Target, adenylate cyclase (possibly a single domain of it): MTEATFMSFVPKAKCAKLRALLEAEPAETFRWRERRTFTGSEFYLTGPSSLVREAHEGIAVWLMRDERF

Starting design, a 76-residue minibinder: QSKLERFLLNGDTDYEKIIESISKSEVYAAADSMESKGLLTAGEAKYLKSVASIKSPDQRRENYIMLLKRLSRKLN

The predicted pose of the binder on its target:
């Protein structure tokens, strides 16, 4: 019942992939918006508190992954 | 050994206290130090620095709480 908003800062190099993933999410799960900055984007997720907290943590885990190729 | 490193390795749970007491520059130095010791991966160190750089105090605090709990769990 409680709505919450969490912000994740995402470096420019990873913004396109996160944006694509979020665009693929069903519209009724949670809402999101992106504020672009010079070095990356702030992604604000709003919706049911437990759901957006899980998404916020998932983004953090994804950002912390070693992506050397 | 930095204040943040001791907090994490000791399994301290007073996240509000450490968040309030540590500066951005201290976090950057601690992230680099812990990465060099193998306690944090490069991705973890980079992410910790990005959280320290968040401008909004409320957003920074919320992100710190989530991150430091996760790092403490990994290290203990």
């Amino acid at each position: 019942m409680t709505e919450a908003t969490f912000m994740s800062f995402v470096p420019k190099a990873k913004c396109a992939k996160l944006r694509a993933l979020l665009e693929a999410e069903p519209a009724e799960t949670f809402r999101w918006r992106e504020r672009r900055t010079f070095t990356g984007s702030e992604f604000y997720l709003t919706g049911p508190s437990s759901l957006v907290r899980e998404a916020h943590e998932g983004i953090a885990v994804w950002l912390m992954r070693d992506e050397r190729f | 050994q930095s204040k943040l490193e001791r907090f994490l390795l000791n399994g301290d749970t007073d996240y509000e206290k450490i968040i309030e007491s540590i500066s951005k520059s201290e976090v950057y130095a601690a992230a680099d130090s812990m990465e060099s010791k193998g306690l944090l991966t490069a991705g973890e160190a980079k992410y910790l620095k990005s959280v320290a750089s968040i401008k909004s105090p409320d957003q920074r605090r919320e992100n710190y709480i989530m991150l430091l709990k996760r790092l403490s769990r990994k290290l203990n």

The site was a largely hydrophobic surface made of a target helix, carrying H56, E57, A60, V61, L63 and M64, and a neighboring strand, carrying T5, F6 and M7. Every structure and binding outcome described here was computed, and none was measured.

The starting binder met this site mainly with helices 4 and 5. From helix 4, E44 rested on target M64, and Y47 covered target A60, L63 and M64. Loop residue I54 lay against target M7. From helix 5, Q59 and N63 hydrogen-bonded to the backbone of target M7, with N63 also bonding to H56. Further along that helix, E62 touched target F6, M66 touched E57 and A60, L67 touched M64, and R70 touched V61. Each variant was built on, and compared with, the best design up to that point, called the working design.

The first variant changed Q to F at position 59 of binder helix 5, and predicted affinity decreased sharply. Q59 had both leaned on target M7 and hydrogen-bonded to its backbone, a bond that a phenyl ring cannot make. The variant could not be placed reliably on the target. Losing the bond may have mattered in this setting, but there were no trustworthy new contacts to confirm it.

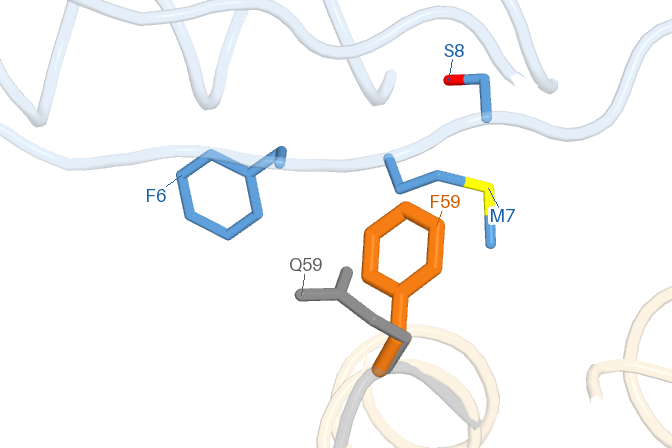
Q to F at position 59, overlaid on the earlier pose near target F6, M7 and S8, with the old side chain gray, the new one orange and target residues blue. Here and below, any dashes link polar atoms that lie close in one sampled model; some don't hold up in repeat predictions, and the text doesn't count them.

Changing M to F at position 66, also in helix 5, came out far behind in the prediction. The ring touched target E57 and A60 just as methionine had, while binder R70 lost its contact with target V61. The stiffer side chain may have disturbed its neighbor a helical turn away without gaining anything itself.

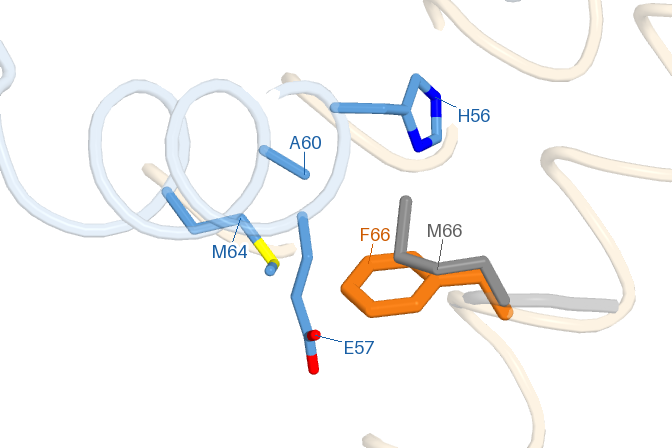
M to F at position 66, with target H56, E57, A60 and M64.

M to I at position 66 was expected to reduce affinity greatly. No dependable binding mode emerged to replace the one in which M66 lay across target E57 and A60. Isoleucine is hydrophobic too, but it is shorter and branches close to the backbone, so it may have fitted that stretch of helix poorly.

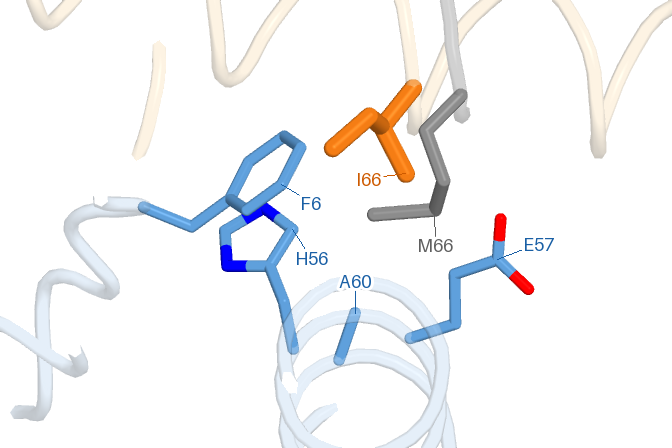
M to I at position 66, with target F6, H56, E57 and A60.

The next variant combined T to F at position 41, E to W at position 44 and M to Y at position 66, and it was predicted to destabilize the complex severely. Loop residue T41 had only grazed target M64, E44 had rested on it, and M66 had met E57 and A60. With bulky aromatics at all three positions, the binder's placement became uncertain. Crowding was plausible, but no single change could be blamed.

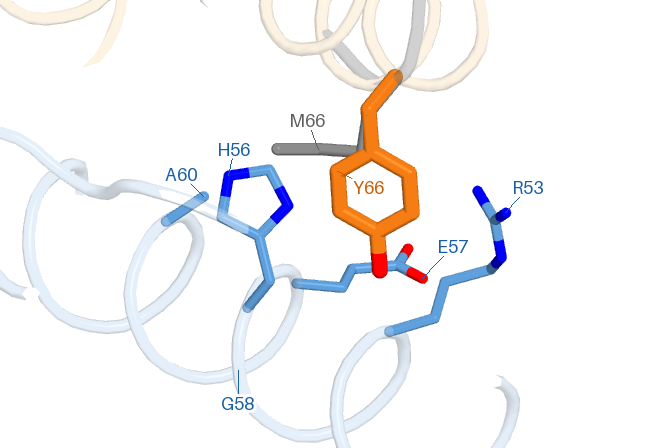
M to Y at position 66, overlaid on the earlier pose beside target R53, H56, E57 and A60.

With E to G at position 62, predicted affinity fell steeply. The glutamate had lain against target F6, and the variant had no well-defined position on the target. Glycine removes that side-chain surface and tends to loosen a helix, and either effect could have hurt in helix 5.

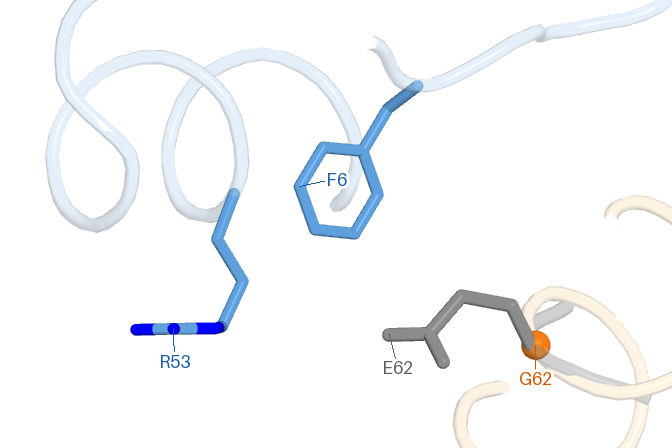
E to G at position 62, with target F6 and R53.

R to P at position 70 put the variant far behind the working design in the prediction. R70 had reached target V61, whereas the proline variant gave no credible complex. Proline lacks the backbone NH needed for helical hydrogen bonding, so it probably distorted this part of helix 5.

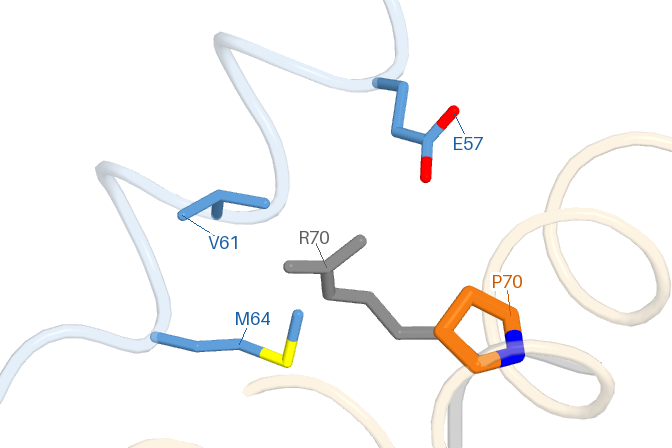
R to P at position 70, overlaid on the earlier pose near target E57, V61 and M64.

Q to L at position 59 brought a large decrease in predicted affinity. Leucine is close to glutamine in size but cannot hydrogen-bond to the backbone of target M7, and the docking became unreliable. As with phenylalanine, simply making this position hydrophobic did not suit the starting design.

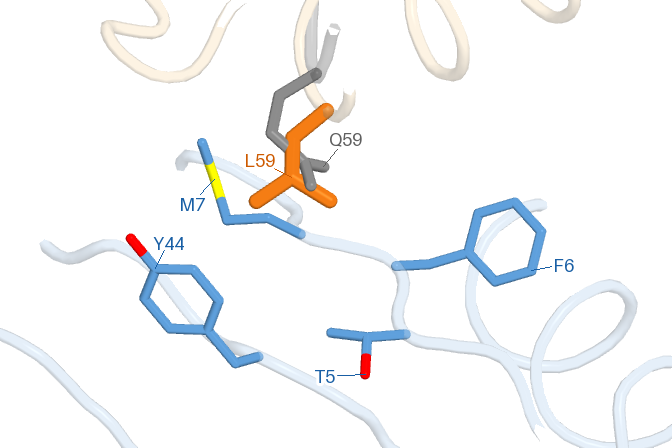
Q to L at position 59, with target T5, F6, M7 and Y44.

E to Q at position 44, in helix 4, was predicted to destabilize the complex strongly. The change removed a charge while keeping nearly the same shape, yet it left the binder without a convincing pose. E44 had simply rested against target M64, and that contact did not explain so large an effect.

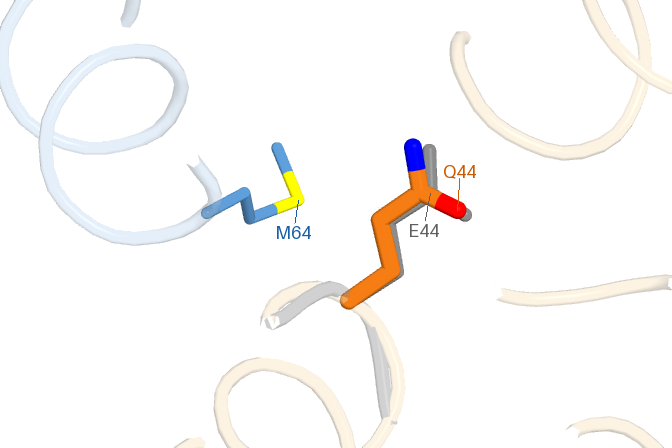
E to Q at position 44, overlaid on the earlier pose beside target M64.

Next door, G to N at position 43 was expected to reduce affinity by a wide margin. Glycine had hardly reached target M64, while asparagine pressed against it and hydrogen-bonded to the backbone of target R65. These added contacts did not account for the result, a reminder that a new hydrogen bond need not improve a design.

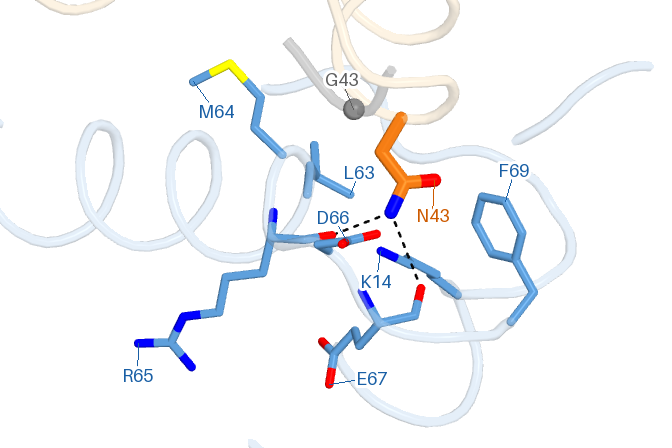
G to N at position 43, with target L63, M64, R65, D66 and E67.

R to H at position 70 left predicted affinity essentially unchanged. The contact moved from target V61 to target M64, apparently an even trade, which suggested that this position did not require arginine. The change was not kept, so the starting sequence remained the working design.

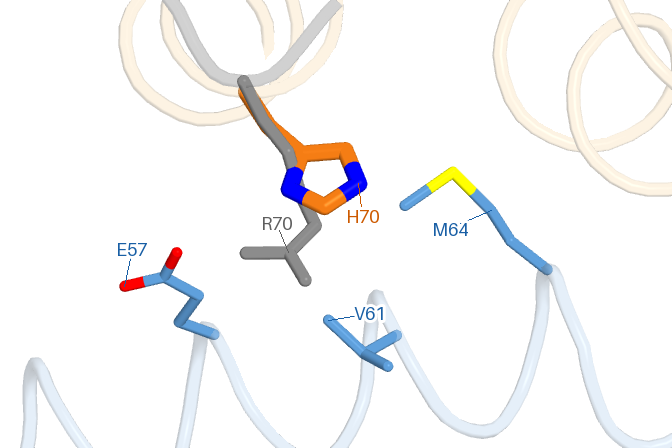
R to H at position 70, with target E57, V61 and M64.

When E was changed to T at position 62, predicted affinity increased. Threonine touched target F6, as glutamate had, so the contact alone did not explain the gain. A compact, uncharged side chain with a methyl group may have been a better neighbor for the aromatic ring, while still offering surface that glycine lacked. This variant became the working design, and in it binder R70 formed a salt bridge with target E57.

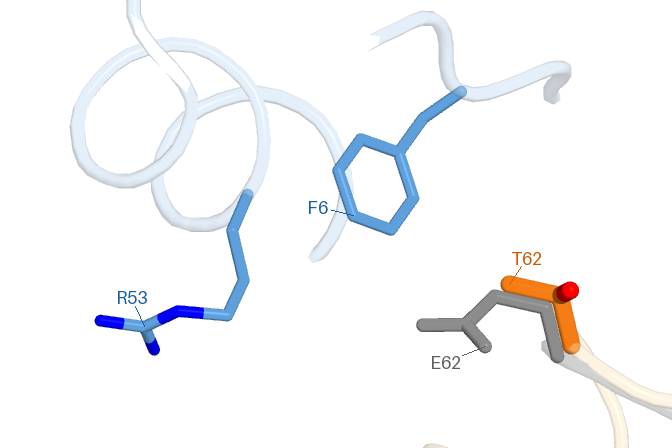
E to T at position 62, with target F6 and R53.

A variant with A to L at position 42, Y to Q at position 47 and Q to E at position 59 came out far behind in the prediction. A42, in helix 4, had made no consistent target contact, but Y47 had covered target A60, L63 and M64, and Q59 had bonded to the backbone of M7. No reliable complex was obtained. Removing a ring from a hydrophobic patch and putting a charge beside the strand were both plausible costs, though they could not be separated.

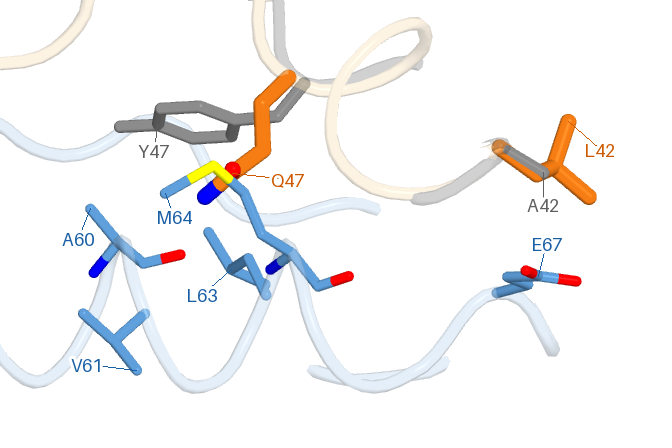
Y to Q at position 47 and A to L at position 42, overlaid on the earlier pose near target A60, L63, M64 and E67.

Q to F at position 59, M to F at position 66 and R to Y at position 70, made together, were predicted to stabilize the complex. F59 gave up the backbone hydrogen bond but spread over target T5, F6, M7 and Y44. F66 kept target E57 and A60 and added V61. Y70 lay on target M64 in place of arginine's salt bridge with E57, and binder T62 lost touch with target F6. All three changes joined T62 in the working design.

Both phenylalanines had been heavily penalized as single changes to the starting design, so their value evidently depended on context. Perhaps the aromatics along this face of helix 5 settled into a joint fit, with F66 covering V61 and the small T62 leaving room between the rings. No variant isolated which partner made the difference.

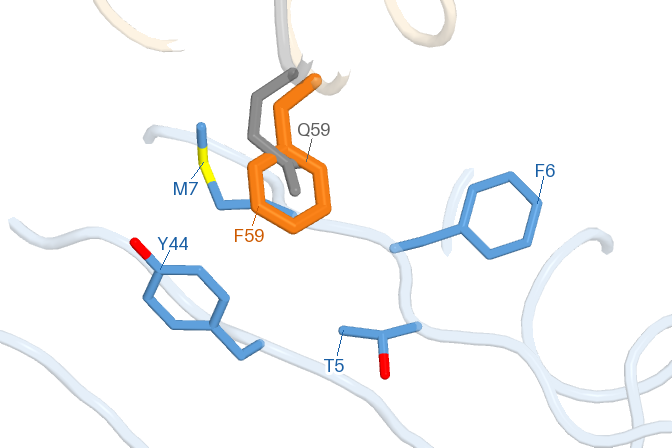
Q to F at position 59, with target T5, F6, M7 and Y44.

Combining E to D at position 44, Y to S at position 47 and F to L at position 59 lowered predicted affinity drastically. Each change shrank a side chain that had touched the target: E44 at M64, Y47 at A60, L63 and M64, and F59 at the strand surface. The binder no longer had a clear placement. Lost coverage at both ends of the site was a reasonable explanation, without singling out any one change.

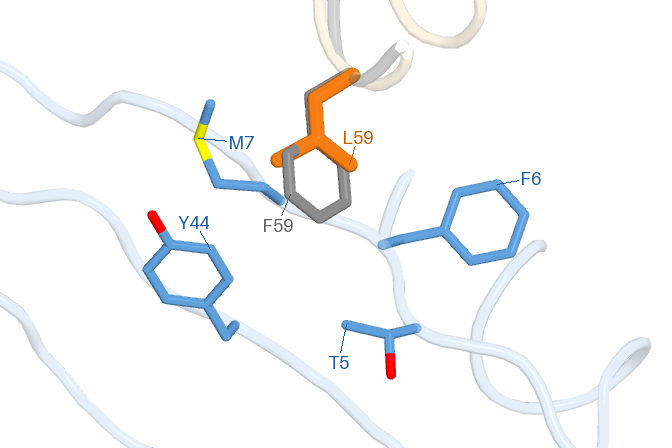
F to L at position 59, overlaid on the earlier pose near target T5, F6, M7 and Y44.

E to A at position 44 came out about level with the working design in the prediction. Alanine only brushed target M64, so the glutamate's fuller contact and its charge seemed dispensable here. That made the earlier glutamine result hard to attribute to charge alone, although the surrounding sequence had since changed. E44 was retained.

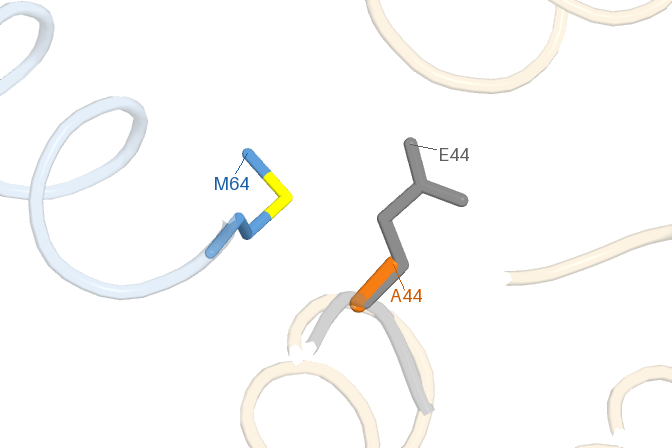
E to A at position 44, with target M64.

G to L at position 43, F to I at position 66 and L to A at position 67 were together expected to reduce affinity greatly. G43 had skimmed target M64 and E67, F66 had covered E57, A60 and V61, and L67 had sat against M64. The variant's binding mode was unresolved. It added bulk to helix 4 while stripping hydrophobic surface from helix 5, echoing the earlier losses at positions 43 and 66, but the individual costs remained unknown.

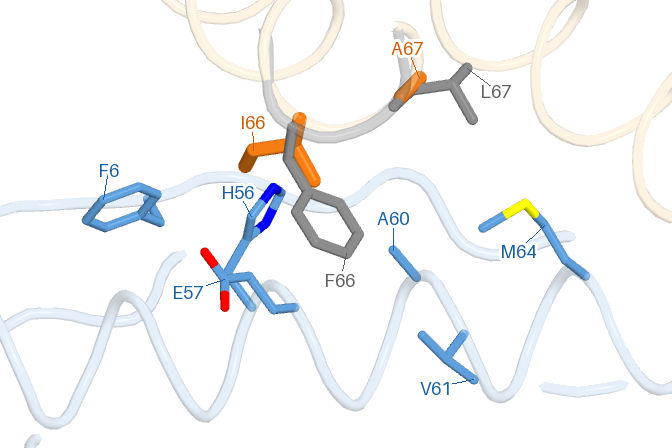
F to I at position 66 and L to A at position 67, overlaid on the earlier pose near target E57, A60, V61 and M64.

The best design overall carried F59, T62, F66 and Y70. It came out far ahead of the start in the prediction, with a confidently modelled interface.

Its sequence: QSKLERFLLNGDTDYEKIIESISKSEVYAAADSMESKGLLTAGEAKYLKSVASIKSPDFRRTNYIFLLKYLSRKLN

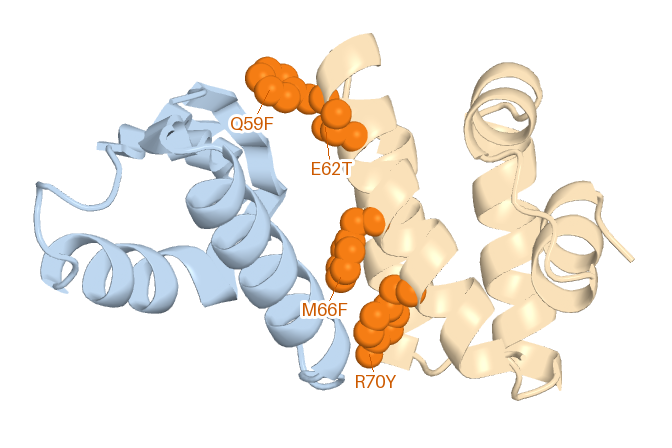
The whole final complex, with the target pale blue, the binder pale orange and the side chains that differ from the start as orange spheres.

For this target, the predictions favored broad hydrophobic coverage of both strand and helix. At the strand, that meant binder F59 over target T5, F6, M7 and Y44, with I54 against M7 and the amide of N63 bonding to the M7 backbone. At the helix, it meant binder F66 over target E57, A60 and V61, Y47 over A60, L63 and M64, and L67 and Y70 against M64. The aromatics at 59, 66 and 70 were favored as a set, with the compact, uncharged T62 in place. I54 and N63 were never varied, and Y47 and L67 only alongside other changes, so their roles rested mostly on the modelled contacts.

The predictions favored keeping glycine at binder position 43 and accepted glutamate or alanine at 44. They went against glutamine at 44, leucine at 59, isoleucine at 66, the helix breakers glycine at 62 and proline at 70, and a lone phenylalanine added to the starting design at 59 or 66.